The target was a glutaredoxin domain-containing protein from Amphibacillus.

Target sequence: MSDEVITVYTSDDCIESQQMIRYLDELGIVYIEKSVSEDRRNLKQLQAKNIYSTPALIYGDKIVLGFLKDKIDRLIKKA

Starting nanobody sequence, numbered sequentially along the chain: QVQLQESGGGLVQAGGSLTLSCAVSGLSFSSYNFGWFRQAPGKEREFVAAIRRLLDTIYYTDSVKGRFTISRDNAKNTVFLQMNSLKPEDTAVYYCAAAREFVSKLYYLPELYDYWGQGTQVTVSS

In silico complex, binder last:
């Protein structure tokens, strides 16, 4: 069984992070939000994956960096 | 050590108002999502309201919309629930809860909250 869920790493003062969250909410997608601004553990998780920017959407091995609607749409279609 | 302490409960007549407060310590207040839940005797704990850390998005269960208002004050590390037009059906123990992570569409599930207060009794007489 798949245990994967979409996880979105965000920063509080990041417009793209806000745009991604609003878009996912509009689509009705279930996801976990993890703030790097308020929890250094979330930042360390991203850096361990060699990711240094937000927003970062992660679903299993798939990653979308930045608010890229086309990439998000393709990822969700395959989910 | 994380502590959530509710206050402001009590006995009130139907149509009355109460303001509940939840004082939070031992965590980075601005980093958490907060919710109010309630439990009447013999019933399951039910979702009342939540305020999301990001964008301060607010959610209410249908039975309290228009009557209850959730808010938070980051300077005071306090979450509030303003309850107006109270009904006997609102009688319950009210619990404040905190979650580090927000899971969209599932914010009403008690299982997703990490920390809980001890509760404050609200009794609405007819």

All structures and binding effects described here were computed, not measured.

The predicted outcome of R100->K for engagement of the target was essentially no change. In the binder's CDR3, R100 packed against the target's D39 and formed a salt bridge with it, while lying near the like-charged R41. Lysine reproduced this arrangement, suggesting that either long, positive side chain could serve, although binder E101 lost its packing on target K34. The starting design remained the running best.

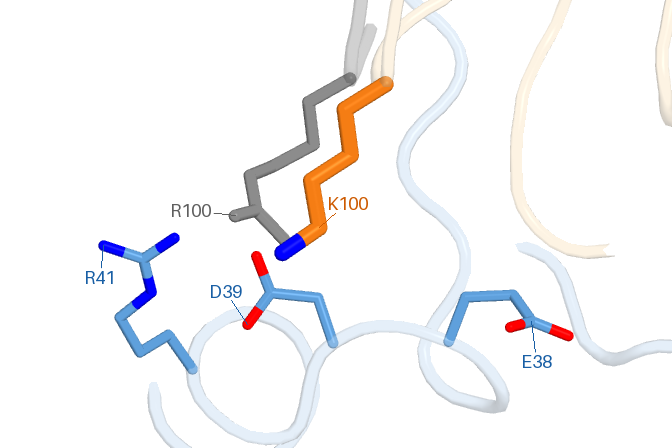
R100->K near target E38, D39 and R41, with the old side chain in gray, the new one in orange and target residues in blue. Each close-up shows one of several predicted models, with close polar atoms joined by dashes; some don't hold up in repeat predictions, and the text doesn't count them.

Against the running best, the F102->L mutant's predicted binding was judged far worse. This CDR3 residue had shared a backbone-to-backbone hydrogen bond with target E33, and with leucine the binder could not be placed reliably. Leucine offers the same backbone groups, so that contact alone did not explain the loss.

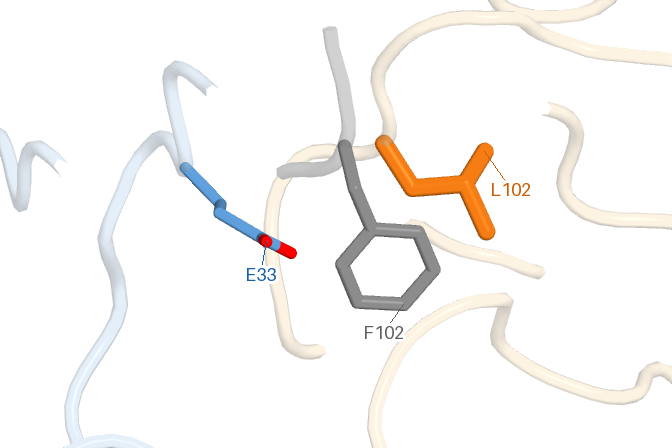
F102->L beside target E33.

Upon K105->G in CDR3, the complex was predicted to form less readily. Lysine had packed against target G28 and V30, whereas glycine only grazed V30, and neighboring binder S104 lost a hydrogen bond to the backbone of target Y31. Removing the side chain probably cost packing surface and loosened the loop.

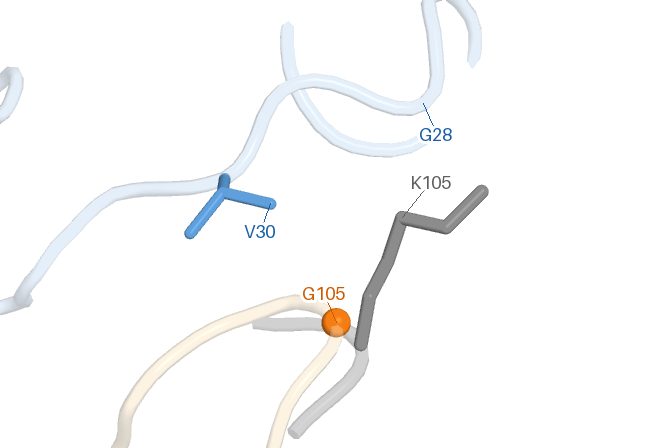
K105->G with target G28 and V30.

The R53->N mutant's computed affinity for the target decreased sharply. From CDR2, arginine had formed salt bridges with target D12 and E33, but asparagine gave no dependable model of the complex. Shorter and neutral, it presumably lacked the reach and charge that suited this acidic patch.

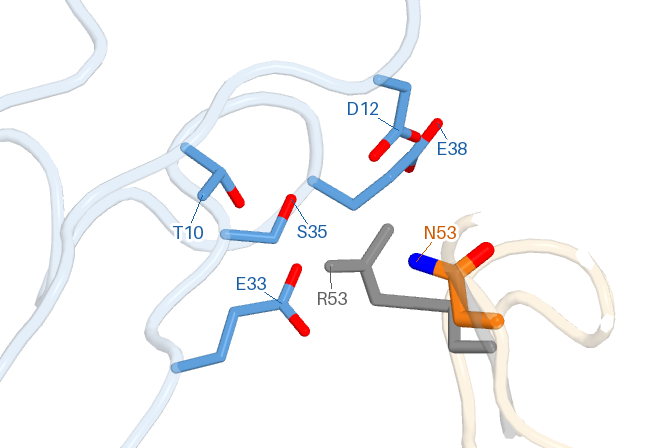
R53->N among target T10, D12, E33, S35 and E38.

The prediction marked S28->N as probably a neutral change. Serine at this CDR1 position had only brushed target E38. Asparagine made a hydrogen bond to it, but binder S31 lost its own bond to the same glutamate. One bond apparently replaced another, and the edit was not kept.

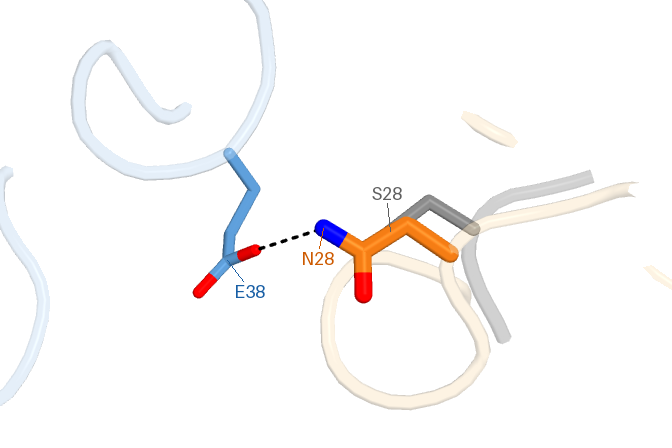
S28->N next to target E38.

If the binder underwent V103->L, its complex with the target was expected to form much less readily. Valine in CDR3 had rested against I32 on a target strand, while the leucine mutant had no trustworthy binding geometry. Leucine is also hydrophobic, but it is longer and branches farther from the backbone, which may have spoiled the fit.

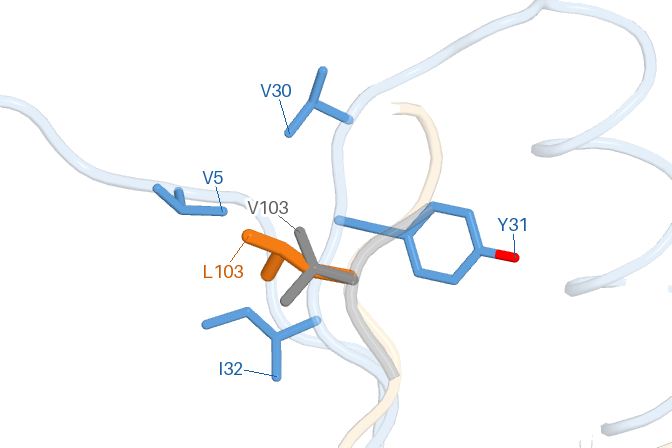
V103->L with target V5, V30, Y31 and I32.

For V103->I, the modelled outcome was a loss of engagement. Isoleucine still packed against target I32, and the setback was smaller than with leucine, perhaps because it shares valine's branching close to the backbone. Together, the two mutants suggested little room for an extra carbon, and V103 stayed.

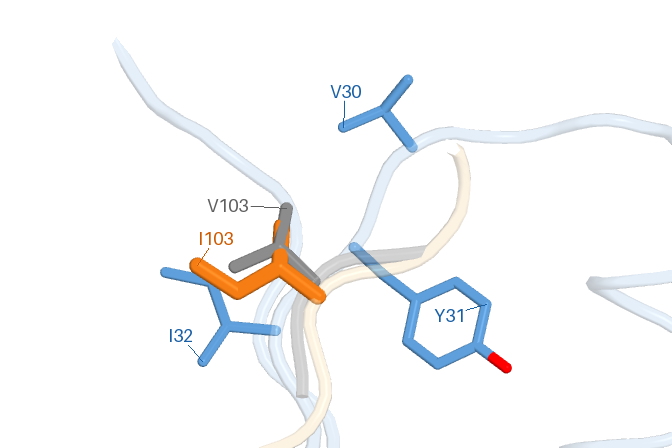
V103->I with target V30, Y31 and I32.

When the S104->L mutant was compared with the running best, its computed binding was much worse. In CDR3, S104 had hydrogen-bonded to the backbone of target I29 and Y31, paired its own backbone with that of Y31, and packed against that residue. Leucine left the binder's placement uncertain, plausibly because it removed the hydroxyl and forced bulk into a close approach between the chains.

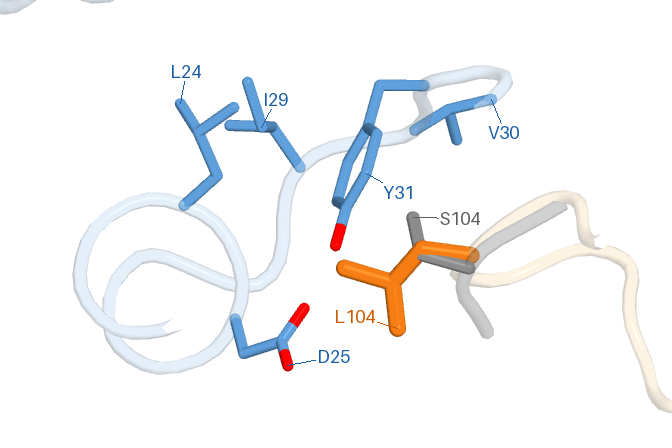
S104->L near target L24, D25, I29, V30 and Y31.

With R53->S, the complex was predicted to form far less readily. Serine could not supply the CDR2 arginine's salt bridges to target D12 and E33, and no convincing bound arrangement emerged. As with asparagine, polarity alone seemed a poor substitute for a long, positive side chain.

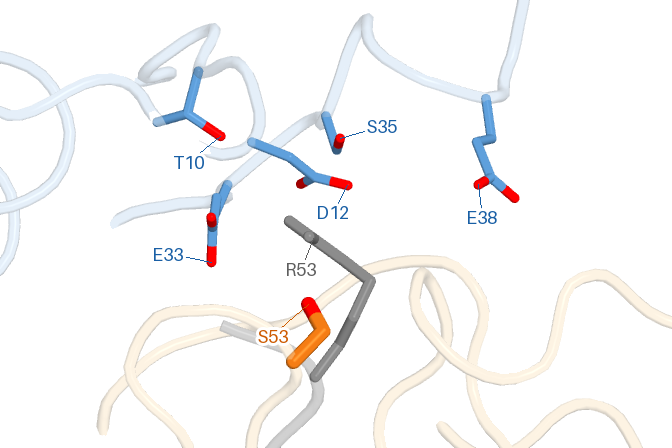
R53->S among target T10, D12, E33, S35 and E38.

The F102->M mutant's predicted affinity for the target fell steeply. Phenylalanine had been linked to target E33 through its backbone, and methionine gave no reliable complex. That bond again failed to explain the result, though the losses with two non-aromatic replacements hinted that the ring helped shape CDR3.

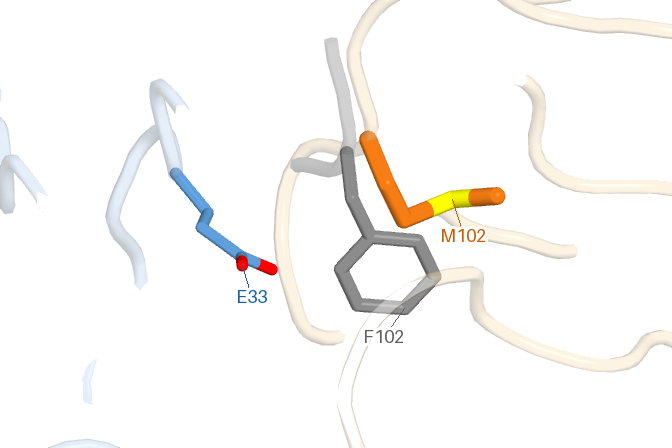
F102->M beside target E33.

The computation marked the S31->I mutant as probably a better binder. In CDR1, serine had hydrogen-bonded to and packed against target E38. Isoleucine gave up the bond but packed against both E38 and D39, a reminder that acidic residues also offer carbon surface.

Elsewhere, binder R53 exchanged its salt bridge with target E33 for hydrogen bonds to S35 and the backbone of S37. Binder R100 gained packing on target R41, while binder L55 lost packing on target R22. The benefit may have come from the broader packing, these rearrangements or both. This mutant became the running best.

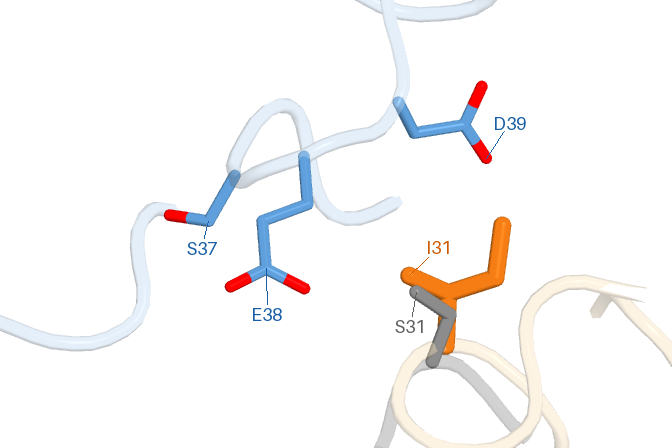
S31->I with target S37, E38 and D39.

If the running best underwent R100->F, its complex was expected to form much less readily. The CDR3 arginine had made a salt bridge with target D39 and packed against target R41 despite their like charges. With phenylalanine, the binder's position was unresolved. Since lysine had been tolerated, losing the charge was a likely cause, although the rigid ring may also have fitted poorly.

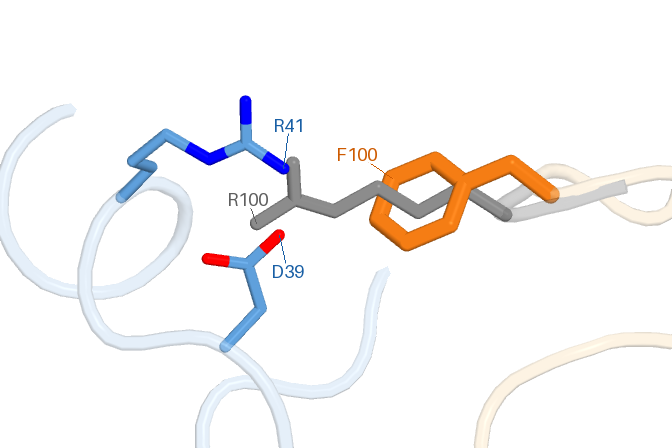
R100->F near target D39 and R41.

The predicted outcome of K105->V for engagement of the target was an improvement. In the running best, this CDR3 lysine packed only against target V30, whereas valine covered both G28 and V30. Binder R53 also regained its salt bridge with target E33 and lost its bond to the backbone of S37. Taken with the glycine result, this suggested that the uncharged target loop suited a compact hydrophobic side chain. The edit was carried forward alongside S31->I.

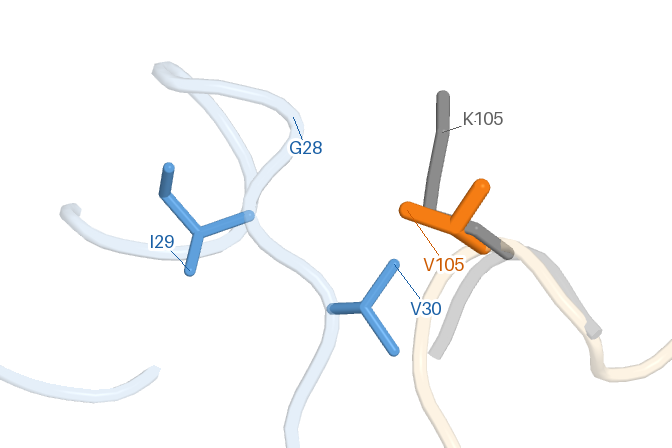
K105->V with target G28, I29 and V30.

Set against the new running best, the R52->V mutant's modelled binding was judged far worse. From CDR2, arginine had formed salt bridges with D25 on a target helix and E33 on a strand, and hydrogen-bonded to target Y31. Valine's short, nonpolar side chain can do none of this, which probably explained why no credible complex emerged.

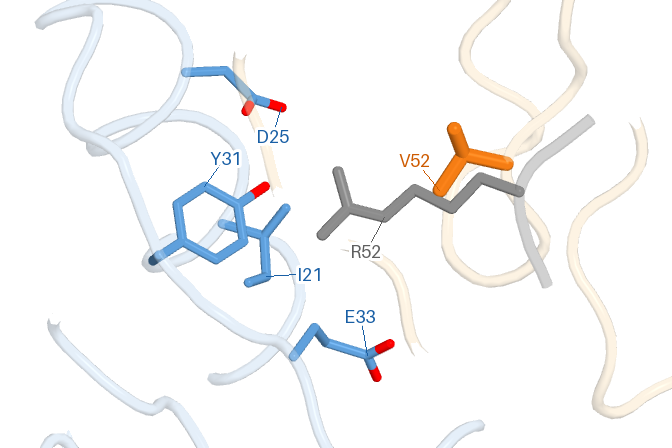
R52->V among target I21, D25, Y31 and E33.

Upon L54->H in CDR2, the complex was predicted to form more readily. Leucine had packed against target I21 and E33, and histidine kept both contacts while adding Q18 on the helix. Its flat, polar ring may have better suited this mixture of polar and hydrophobic neighbors. Binder R53 again traded its salt bridge with target E33 for a bond to the backbone of S37. The edit joined S31->I/K105->V in the running best.

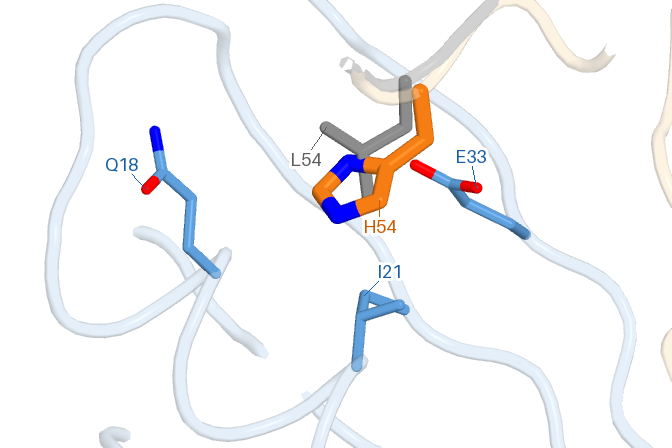
L54->H with target Q18, I21 and E33.

The F102->Y mutant's computed affinity decreased greatly. Tyrosine preserved the backbone hydrogen bond with target E33, but binder H54 lost its packing on target Q18 and I21. The added hydroxyl in CDR3 may have shifted how CDR2 sat against the helix, so an aromatic ring alone did not seem sufficient.

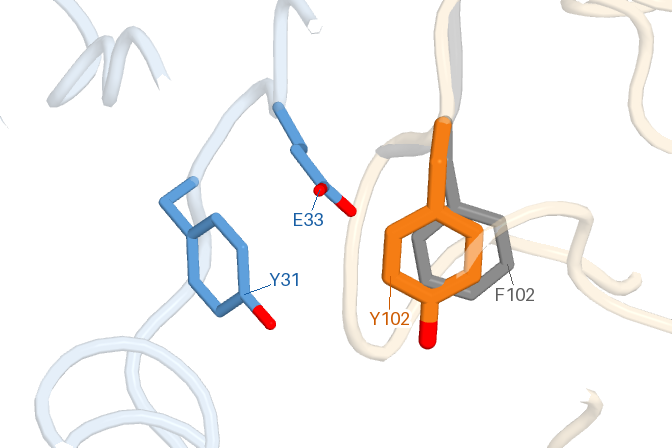
F102->Y beside target Y31 and E33.

The prediction labelled the Y59->R mutant as probably a much worse binder. Both the old and the new CDR2 side chain only skimmed target D25, so the added positive charge brought no salt bridge. Meanwhile, binder H54 lost its packing on target Q18, I21 and E33. The cost appeared to be indirect, arising from a disturbance elsewhere in the loop.

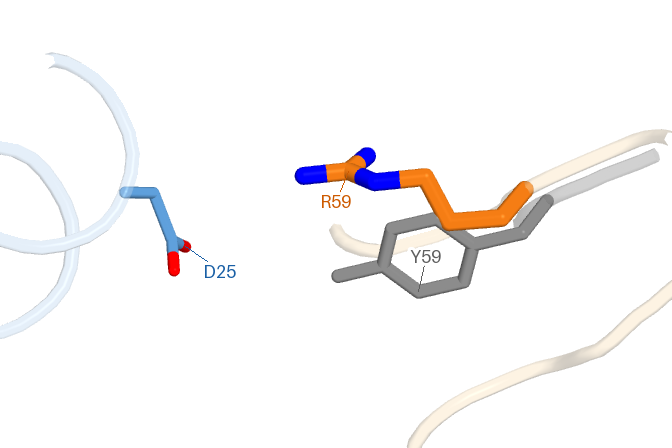
Y59->R next to target D25.

If the binder underwent S104->G, its complex was expected to form far less readily. Glycine removed the CDR3 side chain that had hydrogen-bonded to the backbone of target I29 and Y31, and the binder could not be positioned with confidence. With both a larger and a smaller replacement faring badly, serine's hydroxyl was probably important in itself.

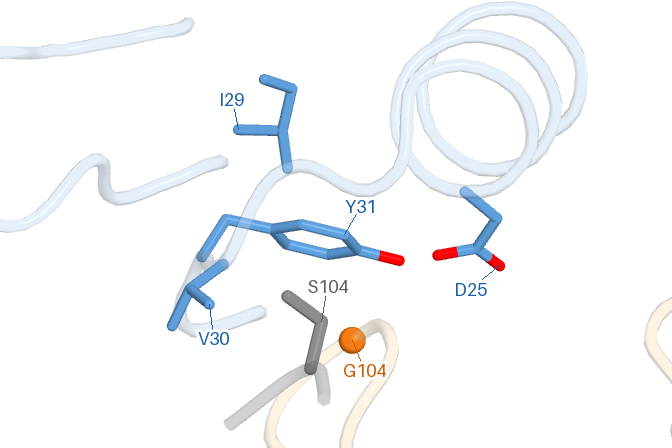
S104->G near target D25, I29, V30 and Y31.

The best design overall carried S31->I/L54->H/K105->V. Its predicted binding was far better than that of the starting nanobody, and its interface was modelled with confidence.

Final sequence: QVQLQESGGGLVQAGGSLTLSCAVSGLSFSIYNFGWFRQAPGKEREFVAAIRRHLDTIYYTDSVKGRFTISRDNAKNTVFLQMNSLKPEDTAVYYCAAAREFVSVLYYLPELYDYWGQGTQVTVSS

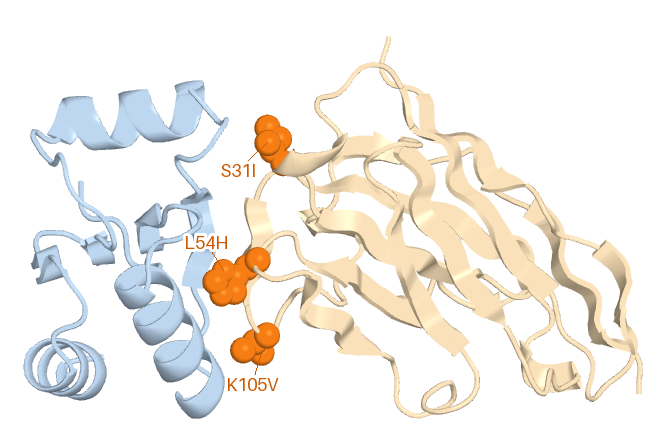
The final complex, with the target in pale blue, the binder in pale orange and the S31->I/L54->H/K105->V side chains as orange spheres.

For this target, the predictions favored long, positive side chains facing its acidic residues: binder R52 at D25 and E33, binder R53 at D12, and arginine or lysine at binder position 100 beside D39. They also favored a closely fitted CDR3 along the target strand from Y31 to E33, with phenylalanine at 102, valine at 103 and a hydrogen-bonding serine at 104. The predicted gains came around these anchors, from isoleucine at 31 against target E38 and D39, histidine at 54 against target Q18, I21 and E33, and valine at 105 against target G28 and V30.

The predictions argued against removing the binder's charges at 52, 53 or 100, making even conservative edits at 102 or 103, dropping the hydroxyl at 104, stripping 105 to glycine, or placing arginine at 59.